Target: Laminin G domain protein, from Planctomycetota (the sequence may be one domain of it).

Target sequence: MPAYGRTMATLAMLILLLPTFAHAEEESPAKELETVAKDDFETNSKQWEFLDSDSWQYTVVNDRGILSQYVRESDYKPPHRSPLHVALLKEHAVSDFELTVSVRSTVEEYPHRDACLFFGYVDSAHFYYVHLGKLGDPHCNQIFIVNGADRKAISVTTTEGTPWDDEWHRVKIVRDVESGKIEIYFDDFKTPAMTAEDTTFKAGRVGVGSFDDCADWDDFELRGVPAEVAESAEAEK

Starting nanobody sequence: QVQLVETGGGLVQPGGSLRLSCTASGFTFSLYLMTWYRQAPGKQRELVAVINTDGSRSNYTDSVRGRFTISRDNTKNMVYLQMNSLKPEDTAVYYCNVHGGDSWGQGTQVTVSS

Computed backbone of the complex, before any changes:
């Protein structure tokens, strides 16, 4: 007669080895960030400093106030190769932060059509920016650093392009200074479109603009840890 | 409700000039960036020129820069397009709108032909 599996006692001895499992690493609680600034552009753009002042205009579209960057030409001349259209939030700088904003194009599609977001902005030679390009390449659709030299791509991951167009799209930036984390989200806030790790700038101002293009902006929100605002004498000129 | 009425189109020989006008109503005109667009047969509508709220700054697509001039009169709720040195490739229906707007008038036909 075949045996009926009388080995149940062996399983009990194996169970005694389970207490040796290492404790699984517990994820840290999400950092609670406070609202630093919001701008829905309902009536004005007074919270913003424009480095290329002649390219920006508060306006209304479909009964909503927006900030338009509507001129490709710029009289702003940065000290290093970097974006020519820069709007910076006044009076606020942050270390760790989350930033959200709506963006759309008002020009016909082409491969290097871009919008940019700025962060860790210390001065015109020291900042990060993200380039949201329609098609990705080493100079387009990347996270950049400007550190006393022409922009340098620092992206760890990116995509083949950012699919922005003449409809409103949401952009989010998440920054953790201690880890060096930079994450860029486009429309889907679950999976980053771009990532980088860099600890060069610990705090700075934030902003929106473009390298040499046009874009409309709305519904800005900055949540983060307040930091001291760097002197912006160049921006005041 | 936004209403836009374009006038001033017509048939003109190459090298000629036309002045388009746009009358706007249904919104506070002086708060709006205004844009001229054009649409040639079988093509998508394209931006031609944009002008800021007080008329002090404008921009143009490259194919018309130096030949076309956008202007506005906020006391009359009007925007204009002066078109000089017209070429056959300028043939299109021309539309004004608020910049980035989605309400359209009937447009005005410009035909440049010998």
């Amino acid at each position: 007669m075949p045996a009926y599996g009388r080995t149940m006692a062996t399983l009990a001895m194996l169970i005694l080895l389970l207490p040796t499992f290492a404790h699984a690493e517990e994820e840290s609680p999400a950092k609670e960030l406070e609202t630093v600034a919001k701008d829905d552009f309902e009536t004005n753009s007074k919270q913003w400093e424009f480095l290329d002042s002649d390219s920006w205009q508060y306006t209304v579209v479909n009964d909503r106030g927006i900030l338009s960057q509507y001129v490709r030409e710029s009289d702003y001349k940065p000290p290093h190769r970097s974006p020519l259209h820069v709007a910076l939030l006044k009076e606020h700088a942050v270390s760790d932060f989350e930033l959200t904003v709506s963006v759309r194009s008002t020009v016909e599609e082409y491969p290097h059509r871009d919008a940019c977001l700025f962060f860790g902005y210390v001065d015109s030679a020291h900042f990060y920016y993200v380039h949201l390009g329609k098609l990705g390449d080493p100079h387009c659709n990347q996270i950049f650093i400007v550190n006393g030299a022409d922009r340098k791509a620092i992206s760890v991951t990116t995509t083949e392009g950012t699919p922005w167009d003449d409809e409103w799209h949401r952009v989010k930036i998440v920054r953790d200074v201690e880890s060096g984390k930079i994450e860029i989200y486009f429309d889907d806030f679950k999976t980053p479109a771009m990532t980088a790790e860099d600890t060069t700038f610990k705090a700075g101002r934030v902003g929106v603009g473009s390298f040499d293009d046009c874009a409309d902006w709305d519904d800005f929100e900055l949540r983060g840890v307040p930091a001291e605002v760097a002197e912006s004498a160049e921006a005041e000129k | 409700q936004v209403q836009l009425v374009e006038t001033g189109g017509g048939l003109v020989q190459p090298g000629g000039s036309l002045r388009l006008s746009c009358t706007a109503s249904g919104f506070t005109f002086s708060l709006y960036l205004m844009t001229w667009y054009r649409q040639a047969p079988g093509k998508q509508r394209e931006l031609v020129a944009v002008i800021n709220t007080d008329g002090s700054r404008s921009n143009y697509t490259d194919s018309v820069r130096g030949r076309f001039t956008i202007s506005r009169d906020n006391t009359k709720n009007m925007v204009y397009l002066q078109m000089n040195s017209l070429k056959p490739e300028d043939t299109a229906v021309y539309y004004c709108n608020v910049h980035g707007g989605d309400s359209w008038g009937q447009g005005t036909q410009v035909t440049v032909s010998s």

The structures described here are computed models, and each "better" or "worse" reflects a predicted interface score, not an affinity measured in the laboratory.

## Trial 1: L33I

The first variant carries L33I, in CDR1 of the starting nanobody, and the calculation favors it plainly. In the starting design, the binder's L33 packs against the target's Q57, T59 and Y70, while its backbone hydrogen-bonds to T59. I33 keeps the backbone bond and the packing on T59 and Y70 but gives up Q57. Nearby, the backbone of the binder's T53 gains a hydrogen bond to that same Q57. Leucine and isoleucine are equally large and equally nonpolar, so the predicted gain probably comes from the different branching of the side chain. L33I is carried forward in the current lead.

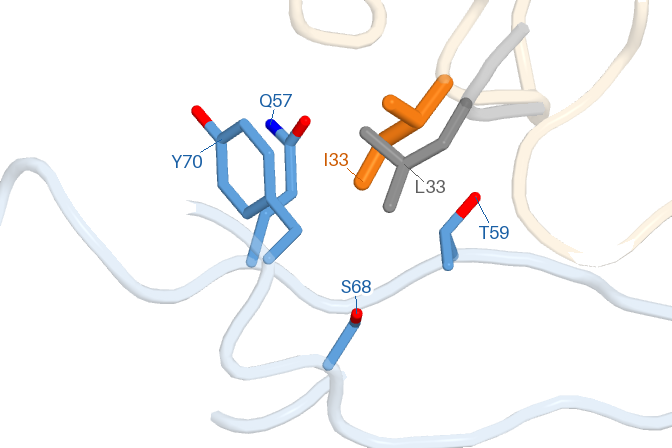
Close-up of L33I, with the old side chain in gray, the new one in orange and the target's Q57, T59, S68 and Y70 in blue. Only one of the repeated predictions is pictured each time, with dashes for its possible hydrogen bonds; a bond that most other predictions lack is treated as absent in the text.

## Trial 2: Y32H + V98I

Y32H in CDR1 and V98I in CDR3 are made together, and the modelled interface improves. Y32 packs on the target's V60. H32 still does so, and its side chain adds a hydrogen bond to the V60 backbone. At position 98, valine has no steady contact with the target, whereas isoleucine packs on V61. One plausible reading is that the smaller, polar histidine can pair with exposed backbone while the larger isoleucine reaches a nonpolar neighbor. The variant does not show how the gain divides between the two mutations. Both join the current lead.

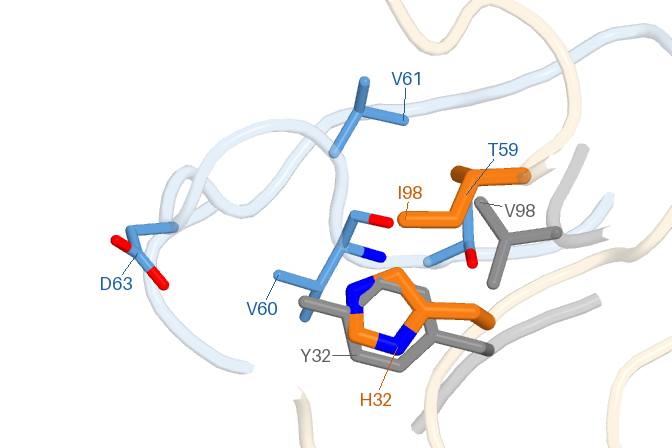
Close-up of Y32H and V98I, with the target's T59, V60, V61 and D63.

## Trial 3: I33V + G100L

This variant combines I33V in CDR1 with G100L in CDR3, and predicted affinity falls sharply. In the current lead, I33 packs on the target's T59 and Y70 and its backbone bonds to T59, while the backbone of G100 hydrogen-bonds to R104. With both mutations in place, the model no longer settles on a dependable complex, so no new contacts can be read from it. Glycine has no side chain, and leucine may simply be too bulky for its place, but I33V could also contribute. The current lead is unchanged.

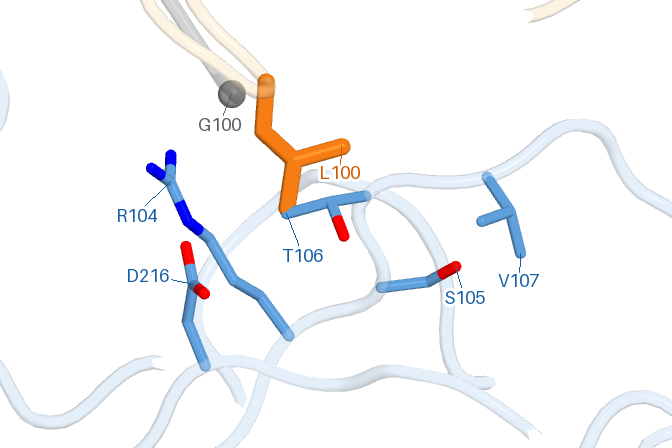
G100L laid onto the earlier design's pose, with the target's R104, S105, T106, V107 and D216.

## Trial 4: I33L + T53R

Here I33L, which restores the starting residue in CDR1, is paired with T53R in CDR2. The variant is predicted to impair binding. L33 regains packing on the target's Q57 and keeps its contacts with T59 and Y70. R53 retains its backbone bond to Q57 and its packing there, but the side-chain hydrogen bond that T53 makes to Q57 is gone, replaced by one to the backbone of Y58. The result agrees with Trial 1, where isoleucine is preferred to leucine at position 33, though how much of the loss belongs to T53R remains unknown. Neither mutation is kept.

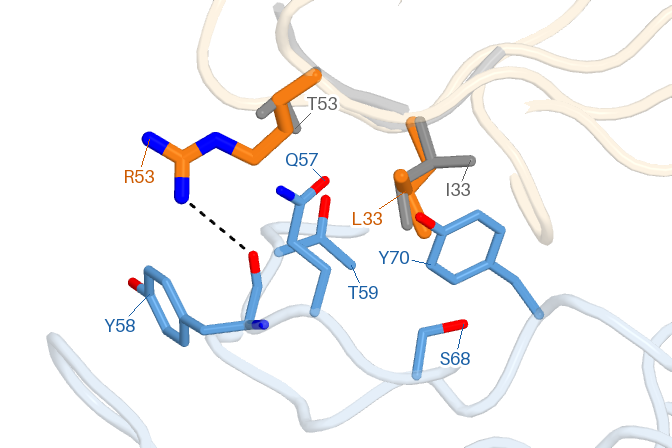
Close-up of I33L and T53R, with the target's Q57, Y58, T59, S68 and Y70.

## Trial 5: H99R

H99R, a single mutation in CDR3, is strongly disfavored by the calculation. The side chain of H99 hydrogen-bonds to the target's T106 and packs against it. Once arginine takes its place, the predicted complex is no longer reliable, and the fate of those contacts cannot be described. Arginine is longer than histidine and carries a full positive charge, so it may not fit the space that histidine fills. H99 stays in the current lead.

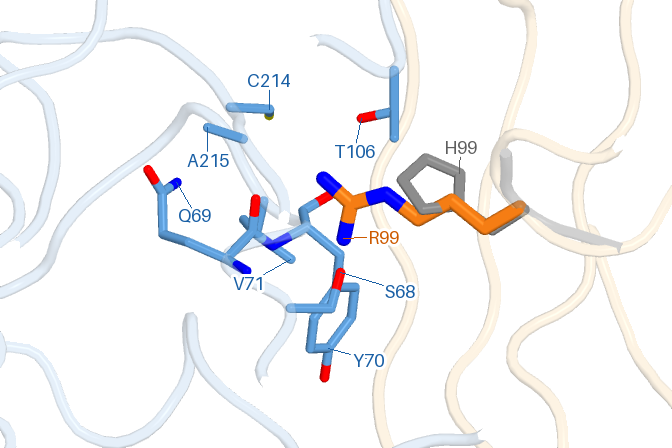
H99R laid onto the earlier design's pose, with the target's S68, Q69, Y70, V71, T106, C214 and A215.

## Trial 6: N59D + D102Y

The next variant joins N59D in CDR2 to D102Y in CDR3, and it brings a plain predicted gain. N59 packs on the target's V71 and hydrogen-bonds to E73. D59 keeps the packing and bonds instead to the backbone of R72, although its negative charge now lies close to that of E73. In CDR3, D102 makes a hydrogen bond to N62; Y102 packs on N62 and hydrogen-bonds to R104 and to the backbone of D166. Elsewhere, the binder's N52 gains a hydrogen bond to Y70, and its R57 loses a salt bridge with D54. The large aromatic side chain of Y102, which can also hydrogen-bond, may account for part of the improvement, but the two mutations are not separated. Both enter the current lead.

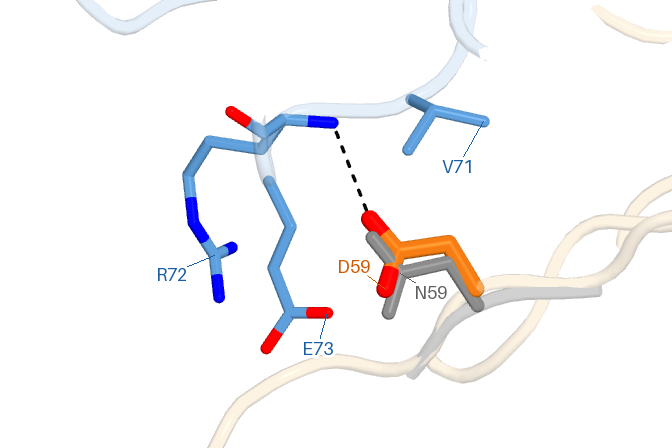
Close-up of N59D, with the target's V71, R72 and E73.

## Trial 7: G100R

G100R changes CDR3 alone, and the modelled interface deteriorates badly. The new side chain is far from idle: R100 packs on the target's R104, T106 and D166 and forms a salt bridge with D166. In exchange, the backbone hydrogen bond from position 100 to R104 disappears, and the neighboring H99 no longer packs on T106. The likeliest reason is bulk, since a long side chain where glycine had none could displace its surroundings. That would also suit the poor result of the variant containing G100L. Glycine is retained.

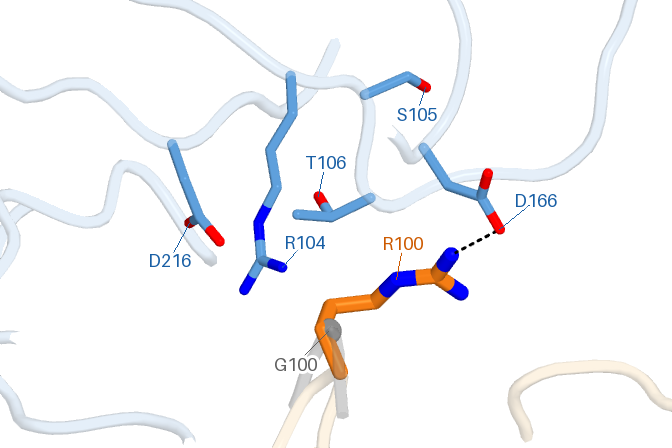
Close-up of G100R, with the target's R104, S105, T106, D166 and D216.

## Trial 8: I98N

With I98N in CDR3, the variant is predicted to improve binding. Position 98 itself offers no explanation, because I98 packs on the target's V61 and N98 makes only marginal contact with it. The new contacts lie elsewhere in the binder: the side chain of Y37, in the framework, hydrogen-bonds to the backbone of T106, while H99 gains a side-chain bond to S68 and a backbone bond to R104. Asparagine, being polar, may let CDR3 settle differently, though the contacts alone cannot prove it. N98 replaces I98 in the current lead.

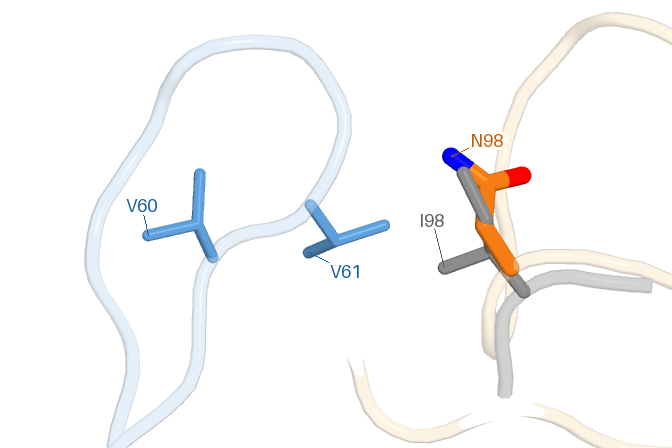
Close-up of I98N, with the target's V60 and V61.

## Trial 9: I33F + D59H

I33F in CDR1 and D59H in CDR2 together produce a large predicted loss. Judged only by the mutated positions, this is surprising. F33 keeps its backbone bond to the target's T59 and packs on Q57, T59, S68 and Y70, a wider set than I33 touches. H59 packs on Y70, V71 and R72 and bonds to E73, giving up D59's bond to the R72 backbone. Beside them, however, the binder's T53 loses both its backbone bond to the target's Q57 and its packing there, while N52 gains a bond to that residue. The larger phenylalanine may crowd T53, but D59H could be equally responsible. The current lead keeps I33 and D59.

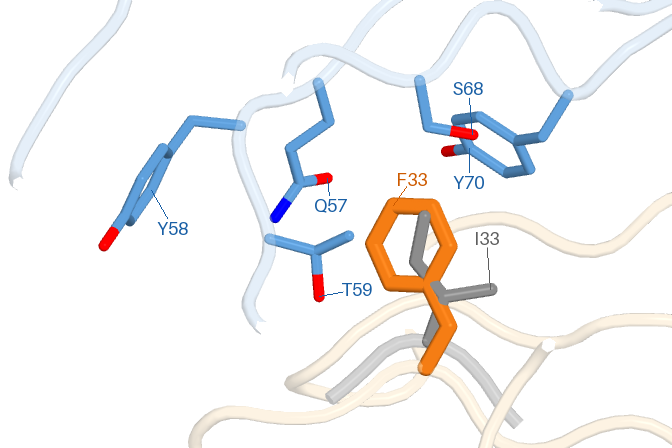
Close-up of I33F, with the target's Q57, Y58, T59, S68 and Y70.

## Trial 10: R57Q

R57Q, in CDR2, leaves the prediction essentially level. In the current lead, the binder's R57 packs on the target's Y70 and V71. Glutamine preserves that packing and adds a side-chain hydrogen bond to the backbone of D54, yet the extra bond brings no clear predicted benefit. Both side chains are long and polar, which may be why one can stand in for the other. Without a gain, the mutation is not adopted.

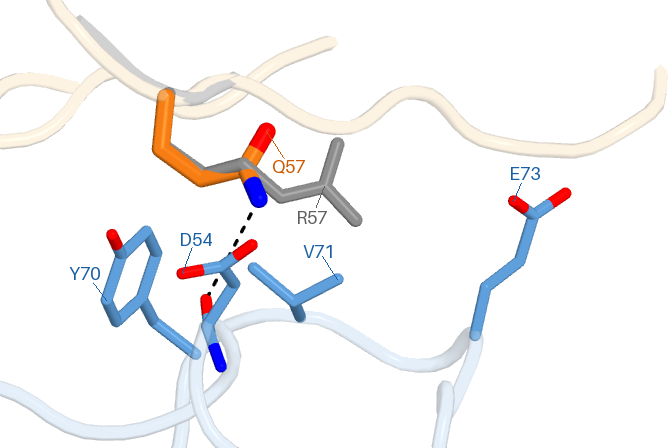
Close-up of R57Q, with the target's D54, Y70, V71 and E73.

## Trial 11: L31E + T53L

L31E in CDR1 and T53L in CDR2 are tested as a pair, and predicted affinity barely moves. E31 reproduces the contacts of L31: backbone hydrogen bonds to the target's T59 and V60, and packing on V60. L53 still packs on the target's Q57 but loses both the backbone and the side-chain hydrogen bonds that T53 makes there. The binder's I33 gains packing on Q57, and its N52 loses the bond to Y70. Position 31 seems to work largely through its backbone, which could explain its tolerance of a charged side chain. Why the lost hydrogen bonds cost so little is not evident from the contacts. The current lead stands.

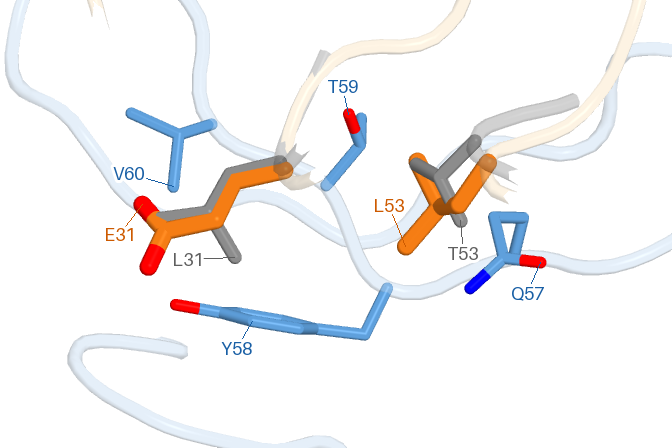
Close-up of L31E and T53L, with the target's Q57, Y58, T59 and V60.

## Trial 12: R57V

At the CDR2 position already tested with glutamine, R57V is heavily disfavored by the calculation. R57 packs on the target's Y70 and V71; with valine, the model gives no trustworthy placement of the binder. Valine is short and nonpolar, so it probably cannot replace the reach and polarity that arginine and glutamine share. R57 remains.

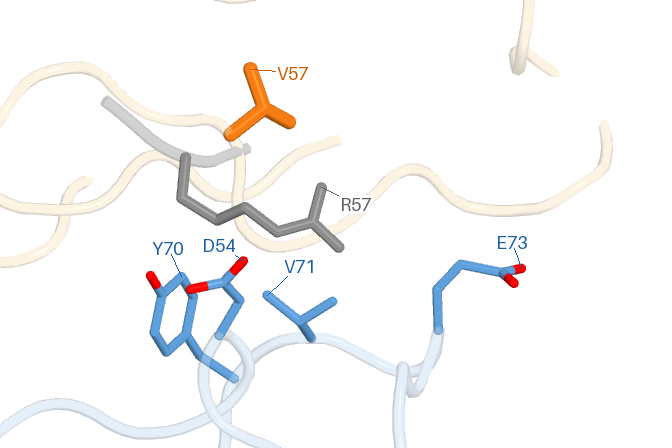
R57V laid onto the earlier design's pose, with the target's D54, Y70, V71 and E73.

## Trial 13: N52W + D59W

Two tryptophans enter CDR2 through N52W and D59W, and the predicted loss is large. N52 hydrogen-bonds to the target's Y70 and packs on it, while D59 packs on V71 and bonds to the backbone of R72. The variant yields no dependable complex in which to trace replacements for these contacts. Two such bulky side chains may be more than this surface can accommodate, but the pair does not reveal which does the greater harm. Both original residues stay.

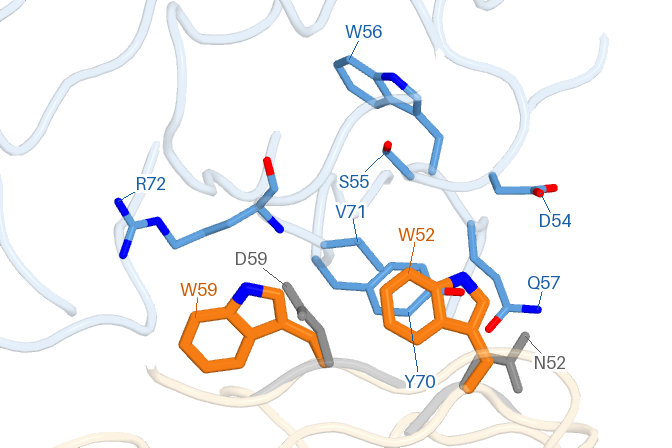
N52W and D59W laid onto the earlier design's pose, with the target's D54, S55, W56, Q57, Y70, V71 and R72.

## Trial 14: L31I

L31I, a single mutation in CDR1, makes no appreciable difference to the prediction. I31 keeps the backbone hydrogen bond to the target's T59 and the packing on V60, but the backbone pairing with V60 is absent. The two side chains are alike in size and polarity, which fits the level result. The mutation is not carried forward.

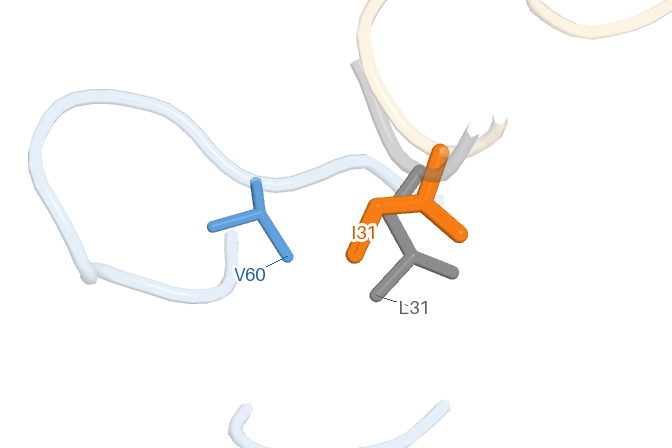
Close-up of L31I, with the target's V60.

## The final design

The best design overall is the variant from Trial 8. It differs from the starting nanobody by Y32H, L33I, N59D, V98N and D102Y, and its predicted improvement over that start is large.

Final nanobody sequence: QVQLVETGGGLVQPGGSLRLSCTASGFTFSLHIMTWYRQAPGKQRELVAVINTDGSRSDYTDSVRGRFTISRDNTKNMVYLQMNSLKPEDTAVYYCNNHGGYSWGQGTQVTVSS

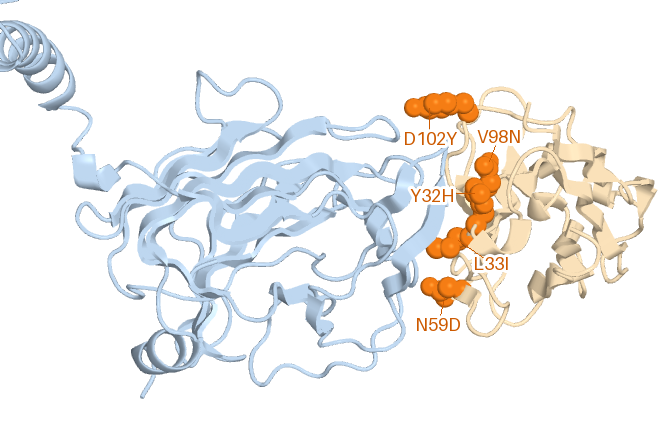
The whole final complex, with the target in pale blue, the binder in pale orange and the side chains that differ from the start as orange spheres.

## What this target wants from a binder

The predictions favor a CDR1 that lies along the target's T59 and V60 and bonds through its backbone. Position 31 tolerates leucine or isoleucine, and apparently glutamate. Position 33 suits isoleucine better than leucine; valine and phenylalanine appear only in losing pairs, so their own effects are uncertain. Histidine at 32 is promising, though it was tested only alongside V98I.

In CDR2, position 57 calls for a long, polar side chain, either arginine or glutamine, and not valine. N52 and D59 supply polar contacts around the target's Y70 and R72, and replacing both with tryptophan is best avoided. The case for aspartate over asparagine at 59 is tied to D102Y. T53 bonds to the target's Q57, but the level result with T53L, obtained together with L31E, leaves the importance of those bonds open.

CDR3 appears the least forgiving. The predictions favor histidine over arginine at 99, beside the target's S68 and T106, and glycine at 100, where added bulk accompanies large losses. Asparagine is preferred to isoleucine at 98, and tyrosine at 102 is a reasonable choice near N62, with its separate contribution unresolved. In the framework, R65 forms a salt bridge with the target's E73 and is worth preserving on charge grounds, while E46 sits near the like-charged E108; neither position was tested.